# Fitting a helical minibinder to an arginine-rich surface

Arginine makes a demanding neighbour: its charged tip needs water or a polar partner, while its hydrocarbon stem can pack against nonpolar groups. The site considered here, on the bacterial UPF0102 protein COV76_07635, mixes arginines with hydrophobic side chains and a glutamate, so a binder faces several kinds of chemistry at once.

Target sequence: MTGSRSALGRRGEEAAARFLTRSGYRILERNVRVGRGEVDLIARQGGFICFVEVKSAPVGAAVPPEEHLSAGKRRQLVQLAARWLAARGLSEAPVRFDVAAVTLAEDQPPAVRLIPGAFDADGD

Starting 64-residue minibinder: DKIIEALYKLAEIVKEATTIDEKLDILEKFQKAKNKAYELAEENGESEDELDEVVAYFEEVMKQ

Predicted structure:
């Protein structure tokens, strides 16, 4: 059973993964279950382990897709990252929290805007 | 069967890793082989129990 509930979300995650790869990221895992939570993408870039949250919106949406990322979700991602790292003995590794903002259109390829270091380990 | 052996070999290799970069290089290979193994098991209607076991083993070894 997939974790995705919508075609928009699945398209956005695939677009983000492709964009990350073209941008020099090396993807470690996708759609990662950590306890009862999920991390969209985990990748390596610039000496960091990057925990990437994908936010998608259709073209013309009233707010940018990344503005849908709540403080609660940011804090959850930090906690999930800590668990993922601890399970692998990687808690001392440099980490970063990135957002991939995806704009989807019916008749155009997805547009991806990467926001490296979008928030820190305090969720801010 | 053969991919399970490869996954266990990667687990033995990660035991010898001395840097975070070495661990991550091996983890990347493990994830790729693991994903292929689960895909093949699903295609062939095979149990995923052995795969679950090697994944748990890899994570345990990687913590050391």
């Amino acid at each position: 059973m997939t974790g995705s509930r919508s075609a928009l979300g699945r398209r956005g995650e695939e677009a983000a993964a492709r964009f990350l790869t073209r941008s020099g990221y090396r993807i470690l895992e996708r759609n990662v279950r950590v306890g009862r939570g999920e991390v969209d993408l985990i990748a390596r870039q610039g000496g960091f382990i990057c925990f990437v949250e994908v936010k998608s919106a259709p073209v013309g949406a009233a707010v940018p897709p990344e503005e849908h990322l709540s403080a609660g979700k940011r804090r959850q991602l930090v906690q999930l990252a800590a668990r993922w790292l601890a399970a692998r003995g990687l808690s001392e590794a440099p980490v970063r929290f990135d957002v991939a903002a995806v704009t989807l259109a019916e008749d155009q390829p997805p547009a991806v805007r990467l926001i490296p270091g979008a928030f820190d380990a305090d969720g801010d | 069967d053969k991919i399970i052996e490869a996954l266990y070999k990667l687990a033995e290799i990660v035991k010898e890793a001395t840097t975070i970069d070495e661990k991550l290089d091996i983890l990347e290979k493990f994830q790729k082989a693991k994903n292929k193994a689960y895909e093949l098991a699903e295609e062939n209607g095979e149990s995923e129990d052995e795969l679950d076991e090697v994944v748990a083993y890899f994570e345990e070894v990687m913590k050391q």

All structures and binding outcomes here come from computational prediction, not measurement. A script chooses the mutations, always in the binder, and each mutant is built on and compared with the incumbent, the best design so far.

## 1. Ile20Val

Ile20Val is predicted to be neutral, so the starting design stays. Ile20, in the binder's second helix, rests against target Ala93. The smaller valine keeps that contact and also meets target Leu90, suggesting that either branched hydrophobic side chain fits.

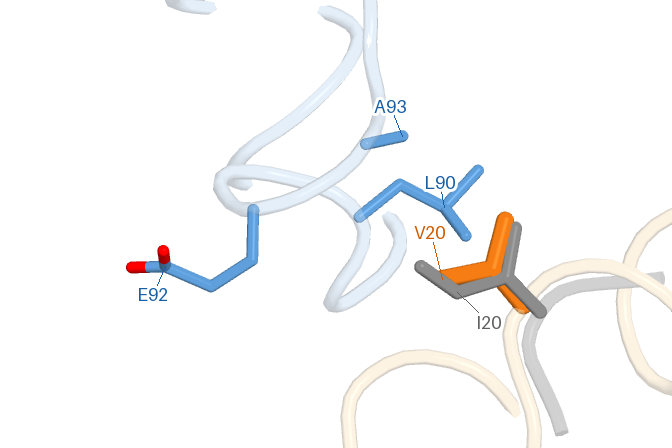
Ile20Val beside target Leu90, Glu92 and Ala93, with the old side chain gray, the new one orange and target residues blue. Throughout, dashed lines are the polar contacts of just the one model drawn; the text goes by what most predictions agree on, which may be fewer bonds.

## 2. Tyr57Met

Tyr57Met leaves predicted binding about the same and is not kept. Neither side chain at this third-helix position makes lasting contact with the target.

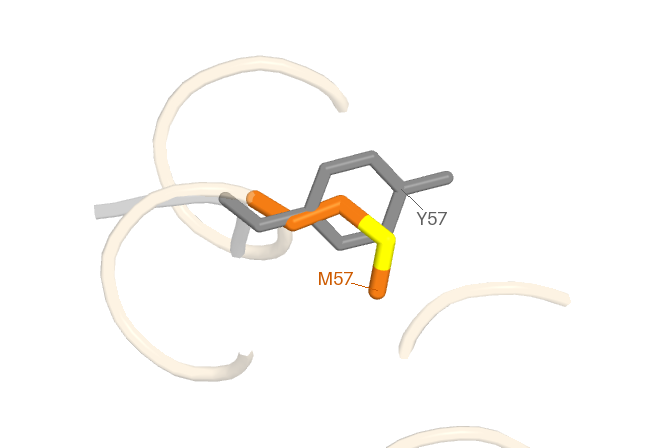
Tyr57Met, with no target residue close enough to draw.

## 3. Ile20Gln

With Ile20Gln, the binder is predicted to bind more weakly, and isoleucine stays. Glutamine still touches target Ala93, so no lost contact explains the result. Since valine is tolerated, the likely cost is placing a polar amide against a nonpolar patch.

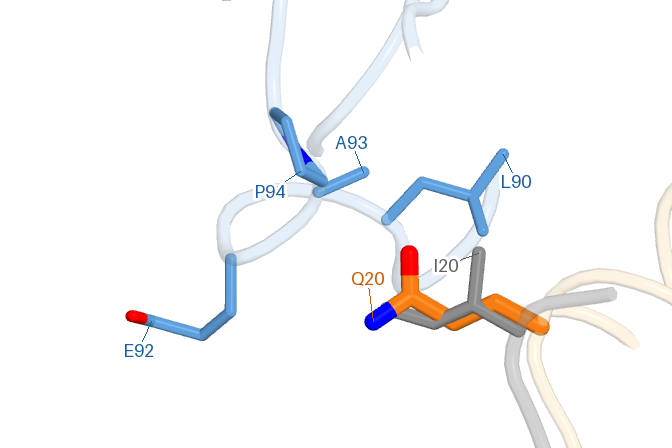
Ile20Gln with target Leu90, Glu92, Ala93 and Pro94.

## 4. Lys63Asn

The model finds Lys63Asn neutral, and the incumbent stands. Lys63, at the end of the binder's third helix, lies against target Ala87, Arg88 and Gly89. Asparagine preserves this packing and adds hydrogen bonds to the target backbone at Ala86 and Gly89. These may simply replace bonds to water, with little net gain.

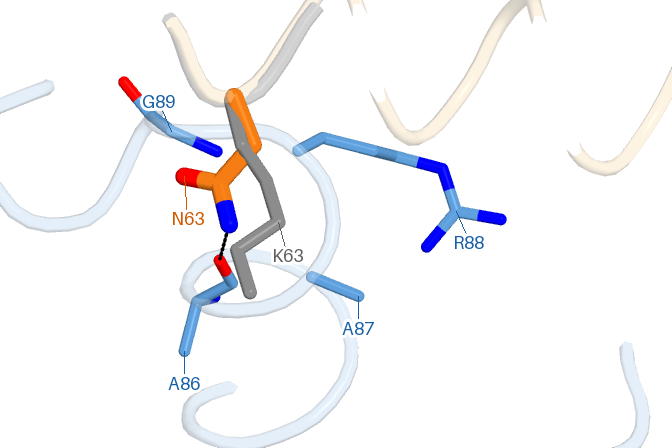
Lys63Asn alongside target Ala86 through Gly89.

## 5. Lys23Asn/Leu24Lys/Gln31Asp

Lys23Asn/Leu24Lys/Gln31Asp is predicted to be strongly deleterious and is discarded. The model cannot place this mutant reliably. In the incumbent's second helix, Lys23 only grazes target Gly89, Leu24 nestles among target Arg44, Ile49 and Leu90, and Gln31 hydrogen-bonds to target Glu29.

Lysine at 24 would bring positive charge into a greasy patch beside an arginine, while aspartate at 31 would face another acid. Either could hurt, but their effects are not separated.

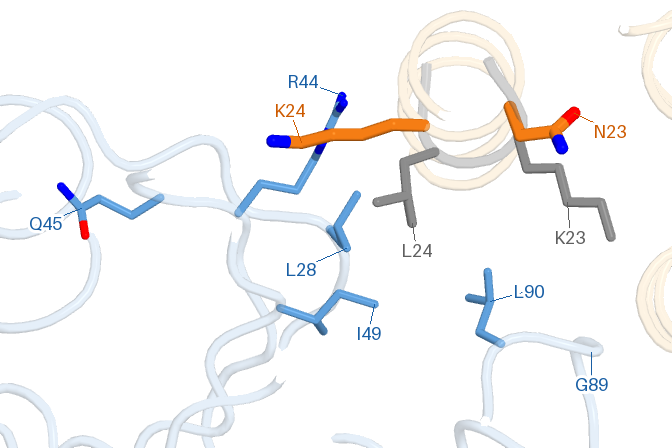
Leu24Lys and Lys23Asn laid onto the incumbent's pose, near target Arg44, Ile49, Gly89 and Leu90.

## 6. Asp25Gln

Asp25Gln makes the design much less likely to bind, by the model, and is dropped. From the binder's second helix, Asp25 forms salt bridges with target Arg26 and Arg44, whereas glutamine merely brushes Arg44. An uncharged amide appears to be a poor substitute for a carboxylate between these positive charges.

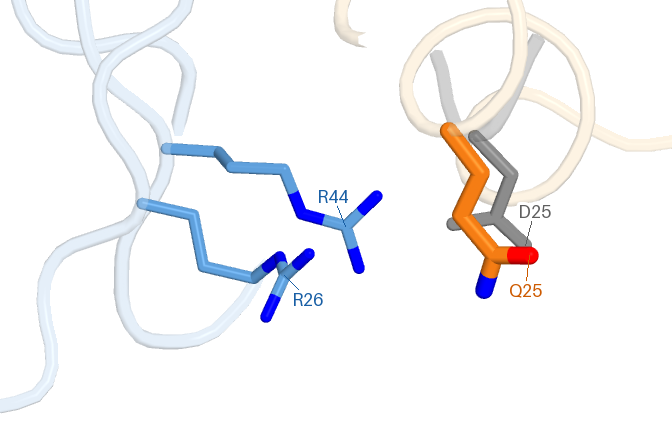
Asp25Gln with target Arg26 and Arg44.

## 7. Gln31Asn

The Gln31Asn mutant is predicted to bind more tightly and becomes the incumbent. Glutamine packs against target Leu28 and Glu29 and hydrogen-bonds to the latter. Asparagine, one methylene shorter, stays against Glu29 but bonds to the backbone of target Leu28.

A shorter side chain has less freedom to lose on binding, and backbone is a relatively fixed partner, which may explain the gain. Elsewhere, binder Lys63 loses touch with target Arg88.

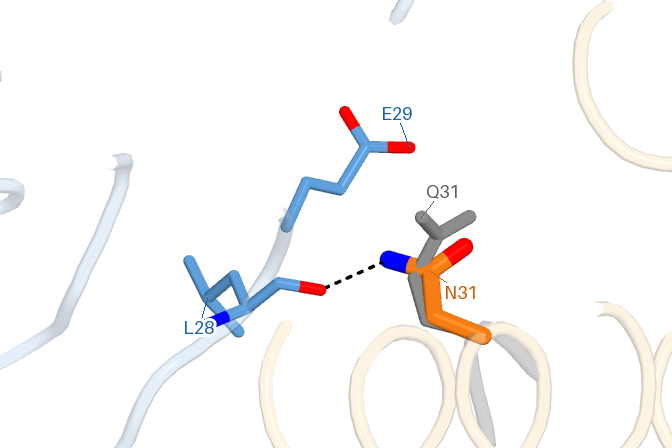
Gln31Asn next to target Leu28 and Glu29.

## 8. Glu28Phe

Predicted binding falls sharply with Glu28Phe, so glutamate stays. The binder's Glu28, on the second helix, lies along target Arg26 and forms salt bridges with it and Arg44. Phenylalanine packs against target Arg26 and Leu28 but offers no charge. Nonpolar contact apparently cannot repay the lost ion pairs.

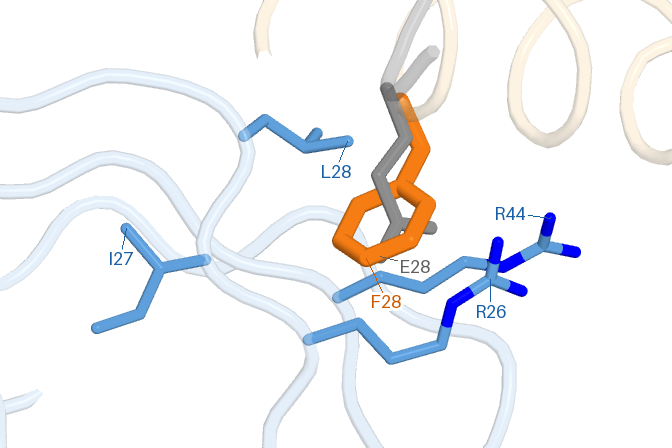
Glu28Phe among target Arg26, Ile27, Leu28 and Arg44.

## 9. Leu24Pro/Leu27Phe/Glu59Lys

By the model, Leu24Pro/Leu27Phe/Glu59Lys is far less likely to bind, and it is set aside. No dependable complex emerges. In the incumbent, Leu24 covers the patch around target Ile49, Leu27 leans on target Trp84, and Glu59 pairs with target Arg88. Proline could distort the helix, phenylalanine could crowd the tryptophan, and lysine could repel the arginine, but the blame cannot be divided.

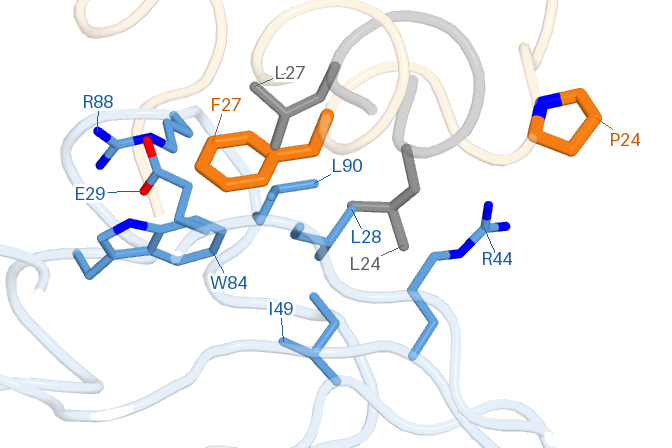
Leu24Pro and Leu27Phe superimposed on the incumbent's pose, near target Arg44, Ile49, Trp84 and Leu90.

## 10. Lys2Pro/Tyr57Glu/Lys63Arg

Lys2Pro/Tyr57Glu/Lys63Arg comes out neutral in the prediction and is not carried forward. Binder positions 2, in the first helix, and 57 have no consistent target partner before or after. Arginine at 63 keeps lysine's contact with target Ala87 and adds a hydrogen bond to its backbone, without evident benefit to the combination.

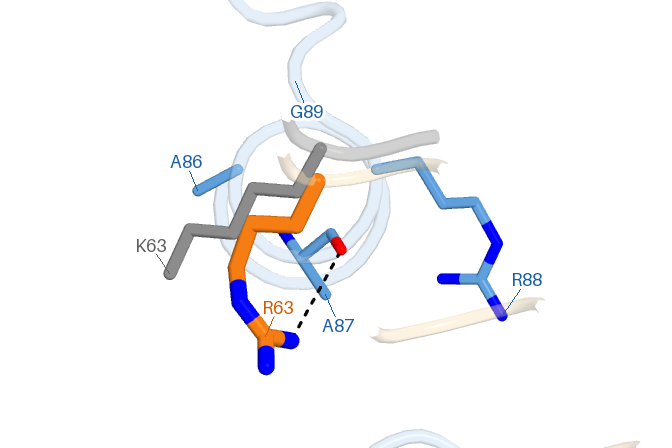
Lys63Arg beside target Ala86 through Gly89.

## 11. Asn31Tyr/Lys34Tyr/Glu59Asp

Much weaker binding is predicted for Asn31Tyr/Lys34Tyr/Glu59Asp, which is rejected. Its placement is uncertain, leaving only the old contacts as clues. Bulky tyrosines replace the asparagine bonded to target Leu28 and the second-helix lysine paired with target Glu29, while the acid at 59 loses reach. Any of these could contribute.

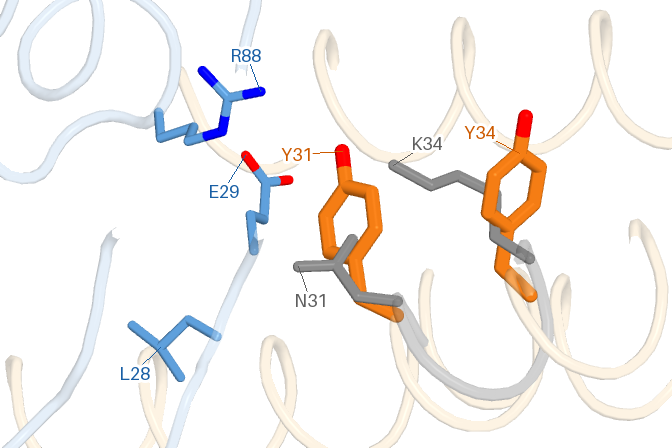
Asn31Tyr and Lys34Tyr with target Leu28, Glu29 and Arg88.

## 12. Asp21Asn/Asp25Glu/Leu27Ile

Asp21Asn/Asp25Glu/Leu27Ile is predicted to be highly deleterious, and the incumbent holds. Along the binder's second helix, position 21 trades its salt bridge and backbone hydrogen bond with target Arg44 for a glancing touch. Position 27 leaves target Trp84 and scarcely reaches Leu90. Glutamate at 25, however, retains the bridges to target Arg26 and Arg44, making the other mutations likelier culprits.

Elsewhere, binder Met62 loses target Leu90, while binder Lys23 picks it up and bonds to the backbone of target Arg88.

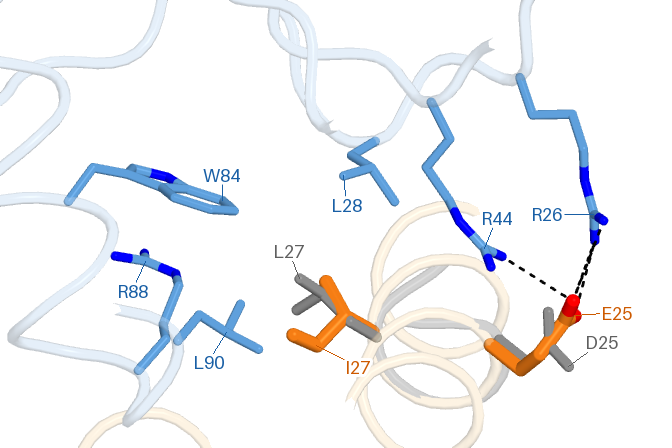
Asp25Glu and Leu27Ile near target Arg26, Arg44, Trp84 and Leu90.

## 13. Glu39Asp

Glu39Asp makes no appreciable difference to modelled binding and is not adopted. This second-helix position keeps its charge, and neither acid steadily engages the target.

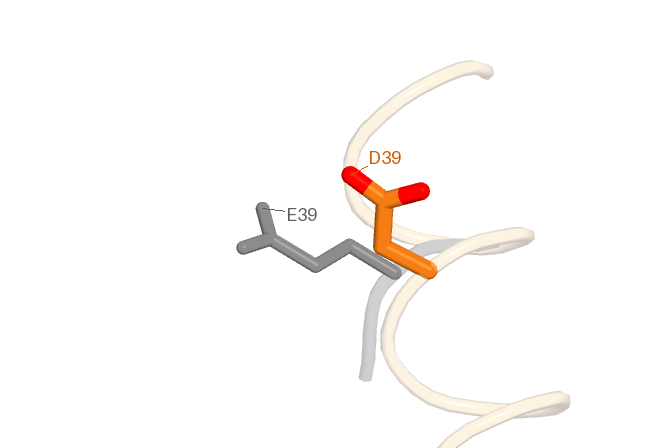
Glu39Asp, with no target residue near enough to show.

## 14. Leu24Tyr/Met62Trp/Lys63Glu

The Leu24Tyr/Met62Trp/Lys63Glu mutant is expected to bind far more weakly and is discarded. The model finds no convincing way to dock it. In the incumbent, Leu24 and third-helix Met62 both press on target Leu90, with Met62 also against target Arg88, so larger rings may not fit. Position 63, beside target Ala87, reverses charge too, and no single cause is isolated.

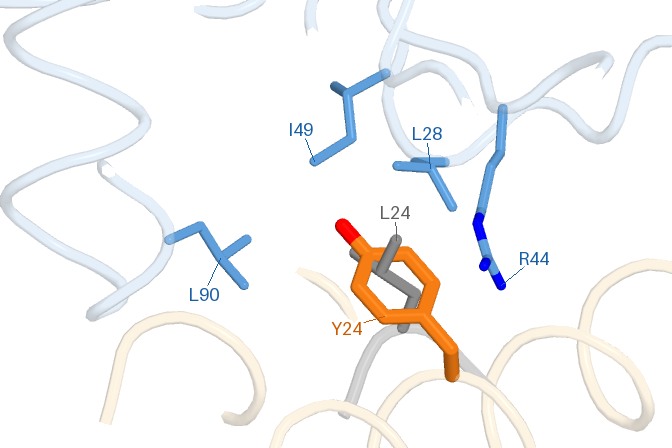
Leu24Tyr with target Leu28, Arg44, Ile49 and Leu90.

## 15. Asp1Asn/Glu5Asp/Glu60Ala

Asp1Asn/Glu5Asp/Glu60Ala is predicted to be beneficial and takes over as incumbent. These positions lie at the binder's N-terminus, in its first helix and in its third, and none holds a target contact before or after. Binder Lys63 regains its packing against target Arg88, but the contacts offer no direct explanation. Reduced negative charge or alanine's preference for helices might play a part.

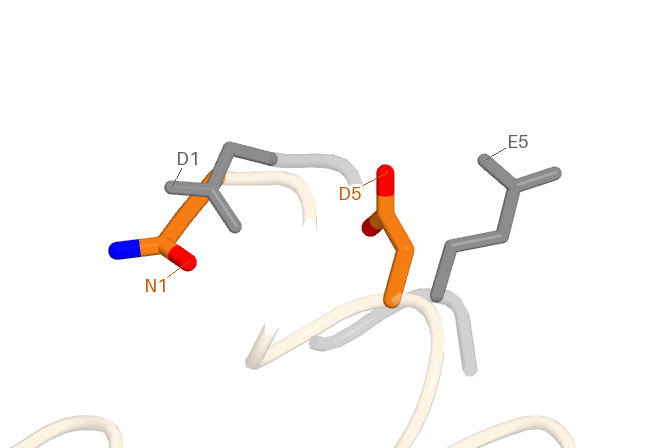
Asp1Asn and Glu5Asp, with no target residue within drawing range.

## 16. Lys63Arg

On its own, Lys63Arg is predicted to be neutral, so lysine remains. Arginine keeps the packing against target Ala87 and Gly89, gives up Arg88, and bonds to the Ala87 backbone. As with asparagine, an extra hydrogen bond here brings no computed advantage.

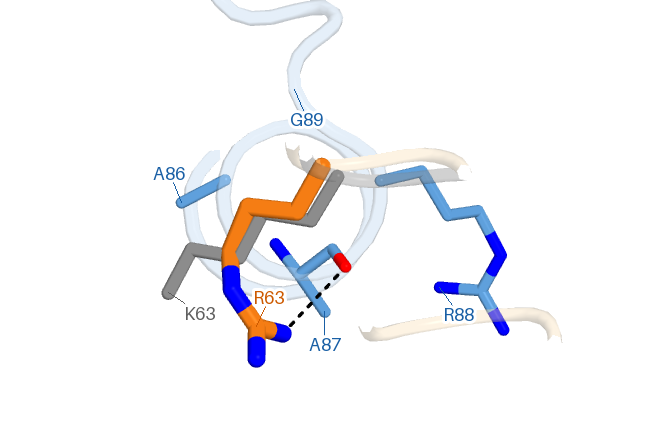
Lys63Arg with target Ala86, Ala87, Arg88 and Gly89.

## 17. Asp25Asn/Lys34Tyr/Lys63Glu

Asp25Asn/Lys34Tyr/Lys63Glu brings a large drop in predicted binding and is not kept. Position 25 exchanges its salt bridges with target Arg26 and Arg44 for a hydrogen bond to Arg44. Position 34 loses its pairing with target Glu29, and glutamate at 63 touches only target Ala87. Neutralizing position 25 echoes Asp25Gln, though the other mutations may share responsibility.

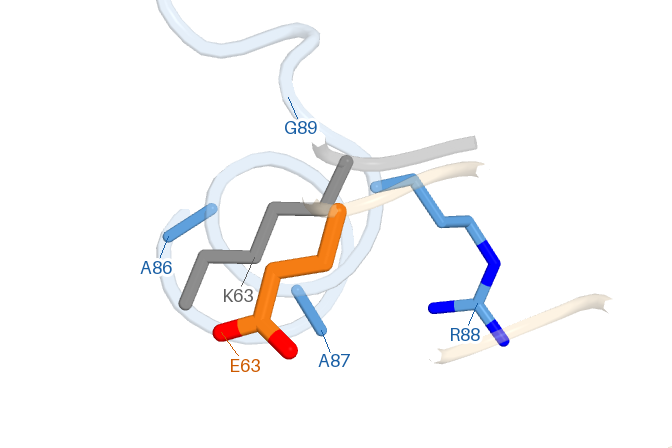
Lys63Glu next to target Ala86 through Gly89.

## The resulting design

The best design is mutant 15, which carries Asp1Asn/Glu5Asp/Gln31Asn/Glu60Ala relative to the start. It is predicted to bind much more tightly than the starting design, with a confidently modelled interface.

Final sequence: NKIIDALYKLAEIVKEATTIDEKLDILEKFNKAKNKAYELAEENGESEDELDEVVAYFEAVMKQ

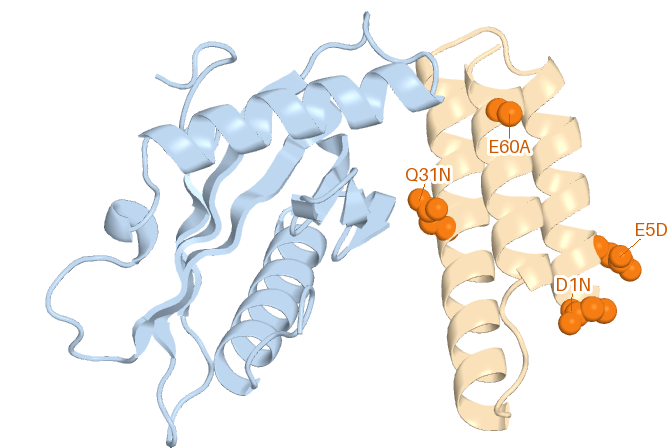
The final complex, with the target pale blue, the binder pale orange and side chains that differ from the start as orange spheres.

## What this target wants

The predictions favor a helix presenting acids at binder positions 21, 25 and 28 to target Arg44, with 25 and 28 also reaching Arg26. The evidence is clearest at 25 and 28, where single mutations that remove the charge are very costly. Further along, the model prefers asparagine at 31, bonded to the target's Leu28 backbone, and the final design keeps lysine at 34 opposite target Glu29.

Moderately sized hydrophobic side chains complete the modelled interface: isoleucine or valine at 20 against target Ala93, leucine at 24 against Arg44 and Ile49, leucine at 27 against Trp84, and methionine at 62 against Arg88 and Leu90. Position 63 accepts lysine, arginine or asparagine. Preferences at 21, 24, 27, 34 and 62 are less certain because those positions change only in combinations.

The predictions argue against neutralizing the arginine-facing acids or putting a polar amide at 20. More tentatively, they disfavor charge or proline at 24, and bulky aromatic rings along the binding face.